Side-chain swaps in a minibinder against PorQ

The target is PorQ, a protein of the type IX secretion system of Bacteroidota; the sequence used may be just one domain of it.

Target sequence: MQRRSIIFFLFFSGSLQAQTLGGNSVFNFLKLPNTPQLSAMGGVNISSVSNDVGLAFNNPALLSPAMHTQMNTVFNNFYDGVNAYHLSLGYHHAKLNTTFLWGLNYLNYGTLAQTDAAGNLLGSFRPTDWVMQISASRRYLQRWQYGMTVKFIHSNYGQYRSSGIAADVGVLYHDTANALSVSVVAKNMGMQLKKYDGTDPSDLPFDLQAGLSKRLQNSPFGFSITAHHLHQFDLSYNDTVFNNSNGFGNGSSKFSFDKLFRHFVLAANIYLGDKVELAMGYNYLRRKELNIGNSGNGLTGFSMGVSLLLNKLQVRYARSQYQNNTSYNQFGLNISLNQYFGLGKFGERIGW

The starting minibinder has 93 residues: DDVYIYINGKYYYQKNKKDLDPKNLKVSSYEDEDGNVVVKVESANNKQDIVLGKEAKEVTSFIVMPIRDSYGYKYTLTIYVYKDKKVEYDYVR

Folding the sequences together gives this model.
């Protein structure tokens, strides 16, 4: 039993590392989507403009004054026994004309047995990952917003602990009349402050992204496309079993449509009146990474979600297919705290 | 569906009186006879004034309100009101 727990923990850590392709990165949990809207759109989206402070956690350029006192809380079930939690809070400071966000992601891998080399029980431990983020954003002219995030990262795997610091920088162009938005973000620029014992320094999962979103006028449809890993040319995973069977060598630097498409995530939105939104996403890289060498689940790389937008409450659910028979399920709530607390000071009169 | 007004770290609200179409949207501000900053929101179908008061002269303020197109889709309009009475706005679903 205790040996299975140790093996499970090592296997889980290895699976998380394998999802990063293209190198050794620490803190790979930073790649997990924090909010149902992001998950539903394929896990990578920086250009979808909405009144959801959870999206601003992912791209600080999306943070706006309308998110003042908005709280987003998300429960996530990922793998058996693994849960993730997200909390975001928005705050607008009028004198600085700046909107701030504080947010936290916390992953709990459950309680695992701690054993010695002979398999004797020594106790138990709880492996965890968390990141705390502070963001700021400002408007520039009619159509531009820009923002930055500072991240404080901690990873604890029993005797193996690491810490880090990172930053994100984002720019948004939003043309409201044409329902068009474009964004560019550089994510996870930083360093490991404390290495795991016995390891070399590792890079953070840096990602340069660009995205475009368009709502089709006079229809209930919208779409978006996001390019990620723009700083990398080749995202191919070498499957030596498959390549040898077909006479291929190792992965190469030569151009192919498969290498190009690994950079893209597609999303579609359906707006049903003013209360219900549907979202779908397709993540080409996730599909190819999880289907290498074997027939995969036909739904791998696809995501879907639903939002219920009430007057004072937003409720969201999303499901993303990852590995065979595994999925990422998120349940989220958004409320504006000033609508529930501290309300009722004044009616229609201002400046009194 | 309320109009939310943010001035100098304080939060206020009032009821939204008219649905405005984002088509031909115009937003301006002026000072009334009592010295209050007033934001005028006009569109193809309706207009609505929002009174911010005297404090808005000294700080940047913003307004969050609903607008609705002719197809019935609701958007959130954010109006930025600067201390020199310059206004900017943006709306999203």
């Amino acid at each position: 039993m205790q040996r299975r727990s140790i093996i499970f923990f090592l296997f889980f850590s290895g699976s998380l590392q394998a999802q990063t392709l293209g190198g050794n990165s620490v803190f790979n949990f930073l790649k997990l989507p924090n909010t149902p809207q992001l998950s539903a759109m394929g896990g990578v989206n920086i250009s979808s403009v909405s009144n959801d402070v959870g999206l601003a956690f992912n791209n600080p350029a999306l943070l706006s004054p309308a998110m003042h006192t908005q709280m987003n809380t998300v429960f996530n079930n990922f793998y058996d026994g693994v849960n993730a939690y997200h909390l975001s809070l928005g705050y607008h400071h009028a004198k600085l004309n700046t909107t701030f966000l504080w947010g936290l992601n916390y992953l709990n891998y459950g309680t695992l047995a701690q054993t010695d080399a002979a398999g004797n029980l020594l106790g138990s431990f709880r492996p965890t990952d968390w990141v705390m983020q502070i963001s700021a954003s400002r408007r520039y002219l009619q159509r531009w917003q820009y923002g930055m995030t500072v991240k404080f990262i901690h990873s604890n795997y029993g005797q193996y602990r690491s810490s880090g610091i990172a930053a994100d920088v984002g720019v948004l162009y939003h043309d409201t009349a044409n329902a068009l938005s474009v964004s560019v973000v550089a994510k996870n620029m930083g360093m490991q402050l404390k290495k795991y014992d016995g390891t070399d320094p590792s890079d953070l999962p840096f990602d340069l992204q660009a995205g475009l979103s368009k709502r089709l006028q006079n229809s209930p449809f919208g779409f978006s496309i996001t390019a990620h890993h723009l700083h990398q040319f080749d995202l191919s995973y070498n499957d030596t079993v498959f390549n040898n069977s077909n006479g291929f060598g190792n992965g190469s630097s030569k151009f192919s449509f498969d290498k190009l498409f690994r950079h893209f995530v597609l999303a579609a939105n359906i707006y049903l009146g003013d209360k219900v939104e549907l979202a779908m996403g397709y993540n080409y890289l996730r599909r190819k990474e999880l289907n290498i060498g074997n027939s995969g689940n036909g739904l791998t790389g696809f995501s879907m979600g639903v939002s219920l937008l009430l007057n004072k409450l937003q409720v969201r659910y999303a499901r993303s297919q990852y590995q065979n028979n595994t999925s990422y399920n998120q349940f989220g709530l958004n409320i504006s705290l000033n609508q529930y607390f501290g309300l009722g000071k004044f009616g229609e009169r201002i400046g009194w | 569906d309320d109009v939310y007004i943010y001035i100098n770290g304080k939060y206020y609200y009032q009821k939204n009186k008219k649905d405005l179409d984002p088509k031909n949207l115009k937003v301006s501000s002026y000072e009334d006879e009592d010295g209050n900053v007033v934001v005028k929101v006009e569109s193809a179908n309706n207009k609505q004034d929002i009174v911010l008061g005297k404090e808005a002269k000294e700080v940047t303020s913003f307004i969050v309100m609903p607008i609705r197109d002719s197809y019935g889709y609701k958007y959130t309009l954010t109006i930025y009101v600067y201390k020199d009475k310059k206004v900017e706005y943006d709306y999203v679903r």

The site spans strands, loops and helical stretches of PorQ, mixing nonpolar residues such as Val49, Pro65 and Leu141 with charged ones such as Arg139, Arg215 and Asp274. The binder meets it mainly with its own strands. The structures and the effects on binding described here are all computed, not measured. Each trial alters the working design, meaning the best one so far, and is judged against it.

1. My read on Y89H is that it probably makes no real difference to predicted affinity. In binder strand 8, Tyr89 uses its backbone to hydrogen-bond with target Arg139 and Gln142, whereas histidine only grazes them. The looser contact carries no evident cost, but brings no benefit, so tyrosine stays.

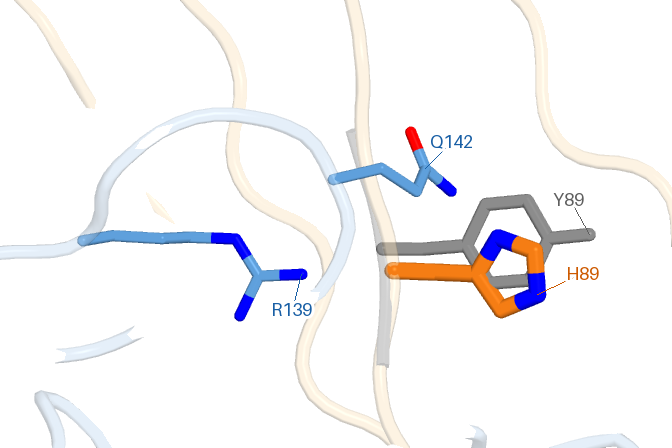
Y89H beside target Arg139 and Gln142, with the old side chain gray, the new one orange and target residues blue. Only one of the repeated predictions is pictured each time, with dashes for its possible hydrogen bonds; the text follows the consensus of the predictions, so the two can differ.

2. With Y13F, predicted engagement of the target persists about unchanged. Tyr13, in binder strand 2, skims the target loop from Gly344 to Glu348, and phenylalanine settles against Gly344. The hydroxyl looks dispensable here, and the swap is not kept.

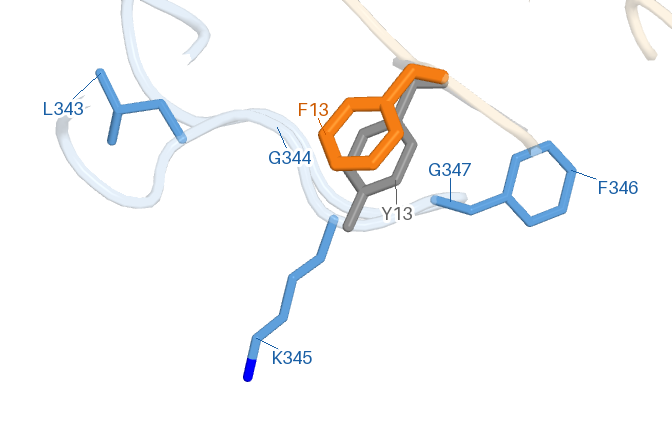
Y13F with target residues Leu343 through Gly347.

3. My guess from the modelling is that F62Y with R93A greatly weakens binding. Phe62, in binder strand 6, rests on target Pro65 and His92. The binder's terminal Arg93 forms a salt bridge with target Glu277 and a hydrogen bond to the Gly273 backbone. Alanine can make neither bond, but the variant cannot be placed reliably and either swap could be responsible. Both are dropped.

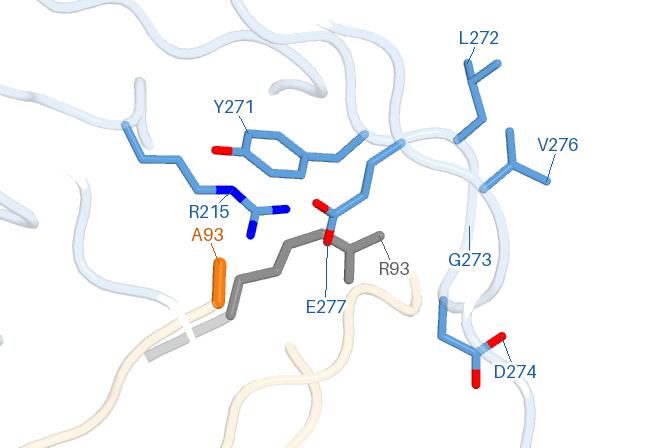
R93A with target Arg215, Tyr271, Gly273 and Glu277.

4. Set against the working design, the K74R variant has superior predicted binding. Lysine and arginine alike only brush target Asp274 from binder strand 7, so the local contacts do not explain the gain. Elsewhere, binder Tyr13 picks up a hydrogen bond to the backbone of target Gly344. K74R is carried forward.

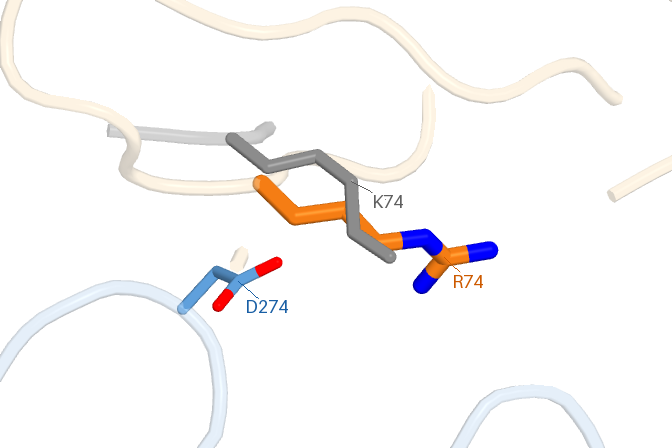
K74R next to target Asp274.

5. Should the binder carry V59T, its affinity is expected to hold steady. This loop valine has no lasting contact with PorQ, and threonine just reaches target Ala94 and Lys95. New backbone hydrogen bonds to target Asp274 and Thr176 may offset binder Tyr13 letting go of target Gly344. Valine stays.

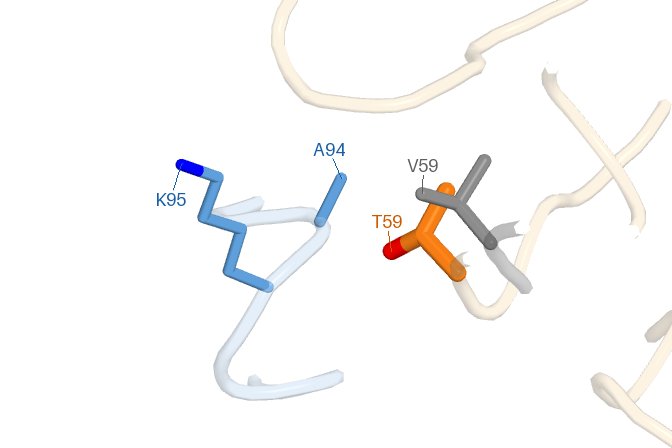
V59T near target Ala94 and Lys95.

6. I read Y6I with Y13Q as a large loss in predicted affinity. Tyr6, in binder strand 1, lies against target His68, His92 and Ala94 and hydrogen-bonds to the His92 backbone; the smaller isoleucine keeps only a faint touch on Ala94. Binder Gln13 trades tyrosine's hold on target Gly344 and Lys345 for a bond between its backbone and that of Phe346. Lost aromatic packing is a plausible cause, though this trial cannot separate the swaps. Neither is kept.

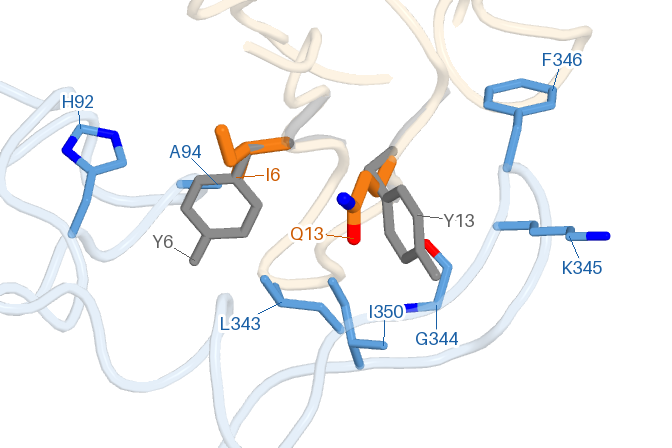
Y6I and Y13Q with target His92, Ala94, Gly344 and Phe346.

7. With T60N, modelled engagement of the target intensifies. Both side chains make only glancing contact with target Asn97 from a binder loop. The gains lie elsewhere: binder Tyr12 meets target Gly347, and the backbones of binder Arg74 and Tyr91 bond to target Asp274 and Thr176, respectively. Those bonds also appear with V59T, to no net benefit, so they are at most a partial explanation. T60N joins the working design.

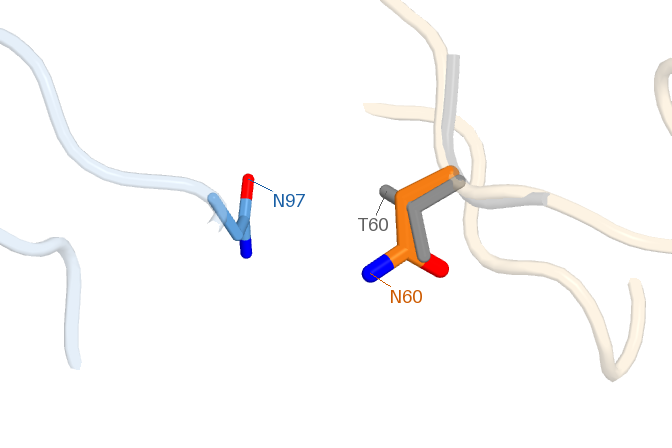
T60N beside target Asn97.

8. My guess is that D90P sharply weakens binding, going by the prediction. Asp90, in binder strand 8, hydrogen-bonds to target His174 and Thr176, and the proline variant yields no trustworthy complex. Proline removes both the carboxylate and the backbone NH, so it may cost those bonds and distort the strand as well. Aspartate stays.

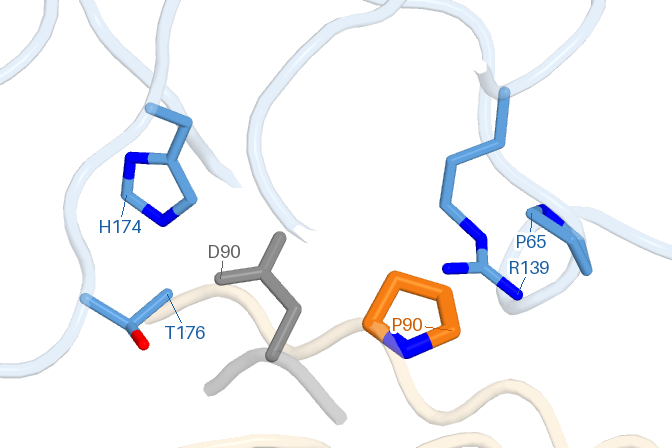
D90P with target Pro65, Arg139, His174 and Thr176.

9. Compared with the working design, the R93W variant is about indistinguishable in predicted binding. The binder's last residue gives up its bonds to target Glu277 and Gly273, but also escapes the like charge of Arg215. Tryptophan spreads over target Val49, His174, Ala179, Arg215 and Tyr271, while binder Tyr6 shifts from target His92 to Asn338. Broad packing seems a fair exchange for polar bonds, and arginine is retained.

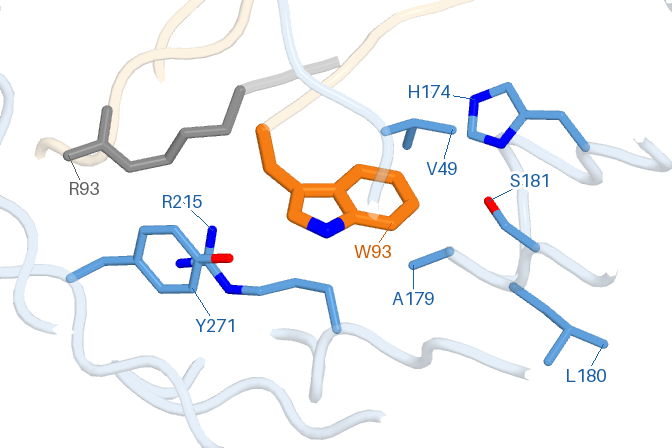
R93W among target Val49, His174, Ala179, Arg215 and Tyr271.

10. Should the binder carry Y11K and D90A, its predicted affinity falls steeply. In binder strand 2, Lys11 preserves the contact with target Asn338 and adds a hydrogen bond. Binder Ala90, however, cannot reproduce aspartate's bonds to target His174 and Thr176, and binder Tyr4 and Tyr6 lose contacts too. Given D90P, I suspect the missing carboxylate, although Y11K may contribute. Both are discarded.

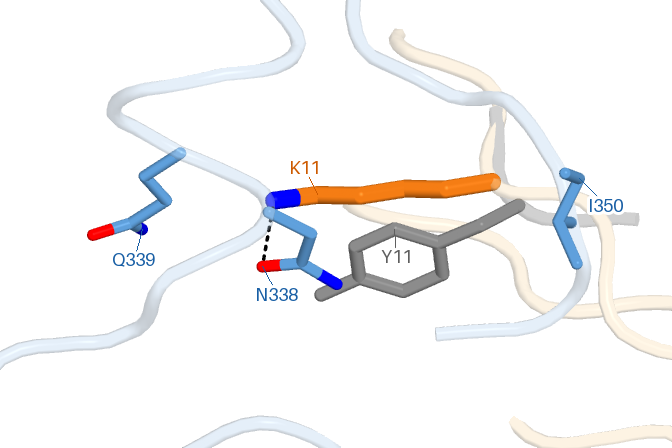
Y11K with target Asn338, Gln339 and Ile350.

11. My read on R68K with D90K is a heavy loss in computed affinity. Arg68, in binder strand 6, forms a salt bridge with target Asp274, which lysine could in principle maintain. Replacing binder Asp90 with lysine reverses a charge near target Arg139 and looks more disruptive. With paired swaps and no dependable structure, that remains an inference. Neither is adopted.

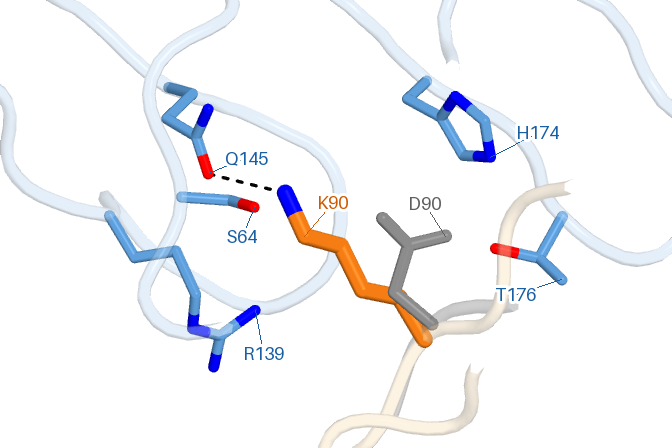
D90K with target Arg139, Gln145, His174 and Thr176.

12. With Y13A and D19S together, predicted engagement of PorQ grows stronger. Binder Ala13 abandons tyrosine's packing and hydrogen bond at target Gly344, and loop position 19 makes no lasting contact before or after. Binder Asp90 also loses its bond to target Thr176, so the contacts do not account for the gain. Both swaps are carried forward, with neither singled out. Since Tyr13 appears expendable, Y6I becomes the likelier culprit in trial 6.

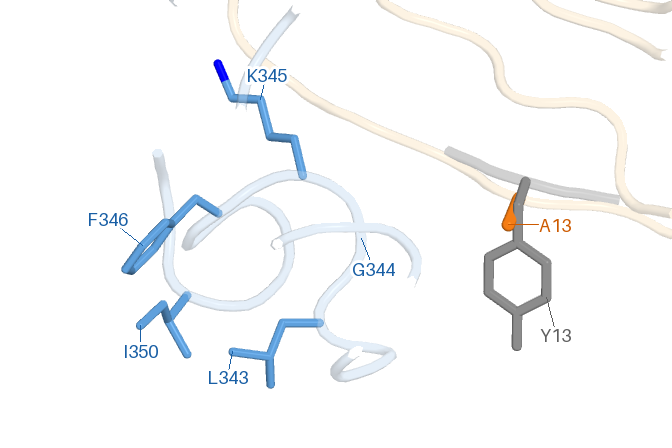
Y13A with target Leu343 through Phe346 and Ile350.

13. From the calculation, my guess is that G9Y with E88K weakens binding severely. Gly9, in a binder loop, scarcely reaches target Ala94, whereas tyrosine lies against target His93 and hydrogen-bonds to it. In binder strand 8, Lys88 still touches target Leu141 but forfeits glutamate's salt bridge with Arg139. Either the charge reversal or the loss of a flexible glycine could outweigh the new contact. The pair is dropped.

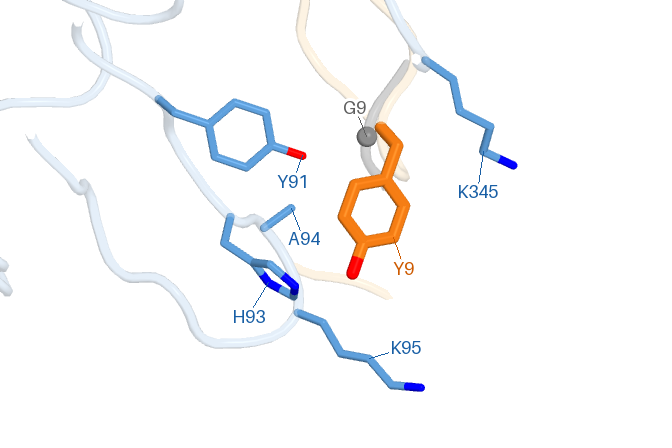
G9Y with target His93, Ala94 and Lys95.

14. Against the working design, the K10D variant comes out superior in modelled binding. Lys10, in binder strand 2, only skirts target Glu348, and aspartate has no stable partner. Nearby, binder Tyr12 gains contact with target Arg349, while binder Arg93 sits close to the like charge of target Arg215. A negative charge may suit the neighbourhood of Arg349, but no direct contact establishes that. K10D is kept.

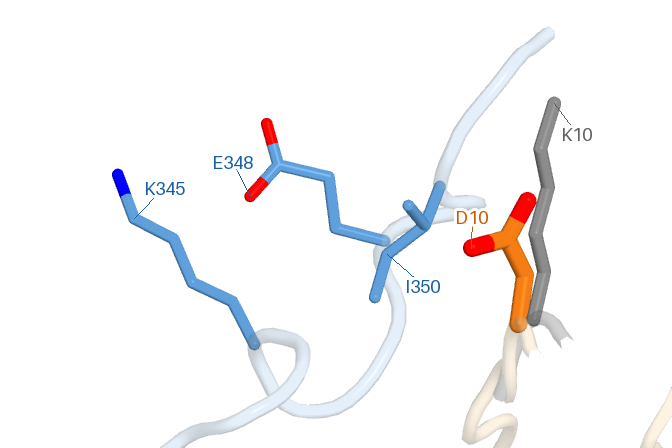
K10D with target Lys345, Glu348 and Ile350.

15. If the binder carries G9S, its affinity is predicted to drop a long way. Binder Gly9 hardly contacts target Ala94, yet serine leaves the complex without a convincing arrangement. The loop between strands 1 and 2 may need backbone angles that only glycine adopts easily. That would also fit trial 13, and it cautions against blaming E88K alone. Glycine stays.

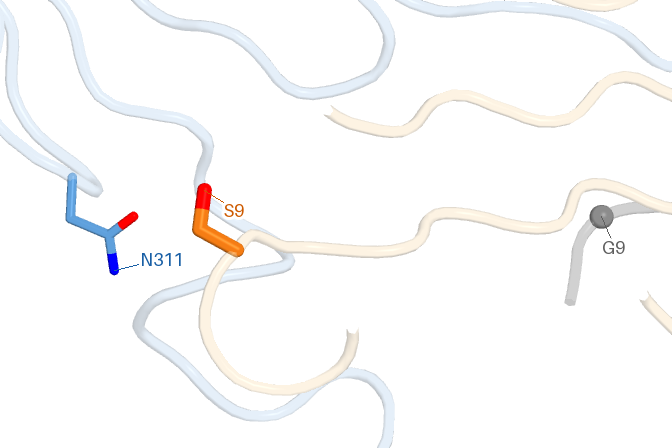
G9S laid onto the earlier design's pose, with target Asn311.

16. I read F62I as a probable loss in predicted affinity. From binder strand 6, isoleucine touches the same target residues as phenylalanine, Pro65 and His92, but a branched side chain may fit them less well than a flat ring. Strand 8 also readjusts: binder Asp90 gains a bond to target His174 but loses its salt bridge with Arg139 and its contact with Thr176. Phenylalanine stays.

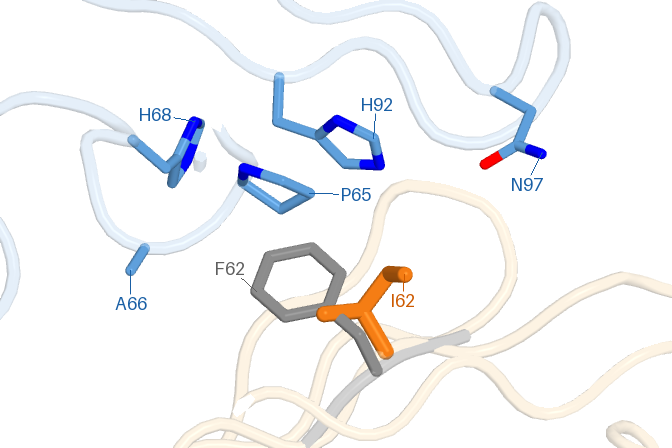
F62I with target Pro65, Ala66, His68, His92 and Asn97.

The best design is the one from trial 14, carrying K10D, Y13A, D19S, T60N and K74R. It is predicted to bind far better than the start, and its interface is modelled with confidence.

Final sequence: DDVYIYINGDYYAQKNKKSLDPKNLKVSSYEDEDGNVVVKVESANNKQDIVLGKEAKEVNSFIVMPIRDSYGYRYTLTIYVYKDKKVEYDYVR

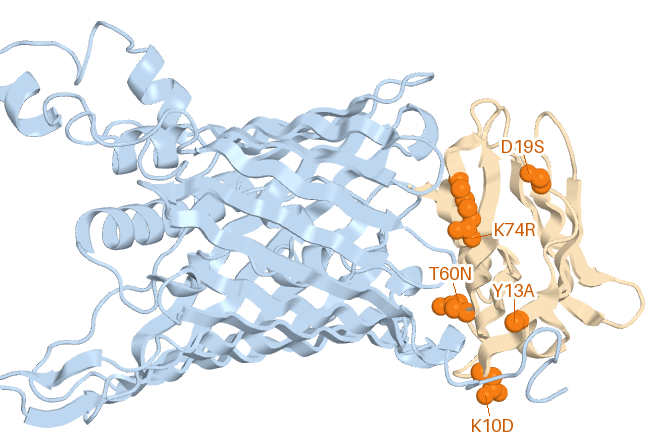
The whole final complex, with the target pale blue, the binder pale orange and side chains that differ from the start as orange spheres.

The predictions favor a binder whose strand 8 presents acidic side chains to the target surface around Arg139, His174 and Thr176. Binder Asp90 has the strongest case, since every variant replacing it fares far worse, though only proline is tried alone. Binder Glu88 also pairs with target Arg139, and binder Arg68 with target Asp274, but neither is tested separately. Aromatic rings are favored at binder Phe62, against target Pro65 and His92, and probably at binder Tyr6, against target His68. Binder Tyr73 and Tyr75 cover target Arg215 but are never varied. Position 93 accepts either arginine's salt bridge or tryptophan's broad packing.

The predicted gains all come from swaps at the rim of the interface or away from it, so those look like the places to explore. The changes to avoid are replacing binder Gly9, removing the carboxylate at position 90, and trading the ring at position 62, and probably at 6, for isoleucine.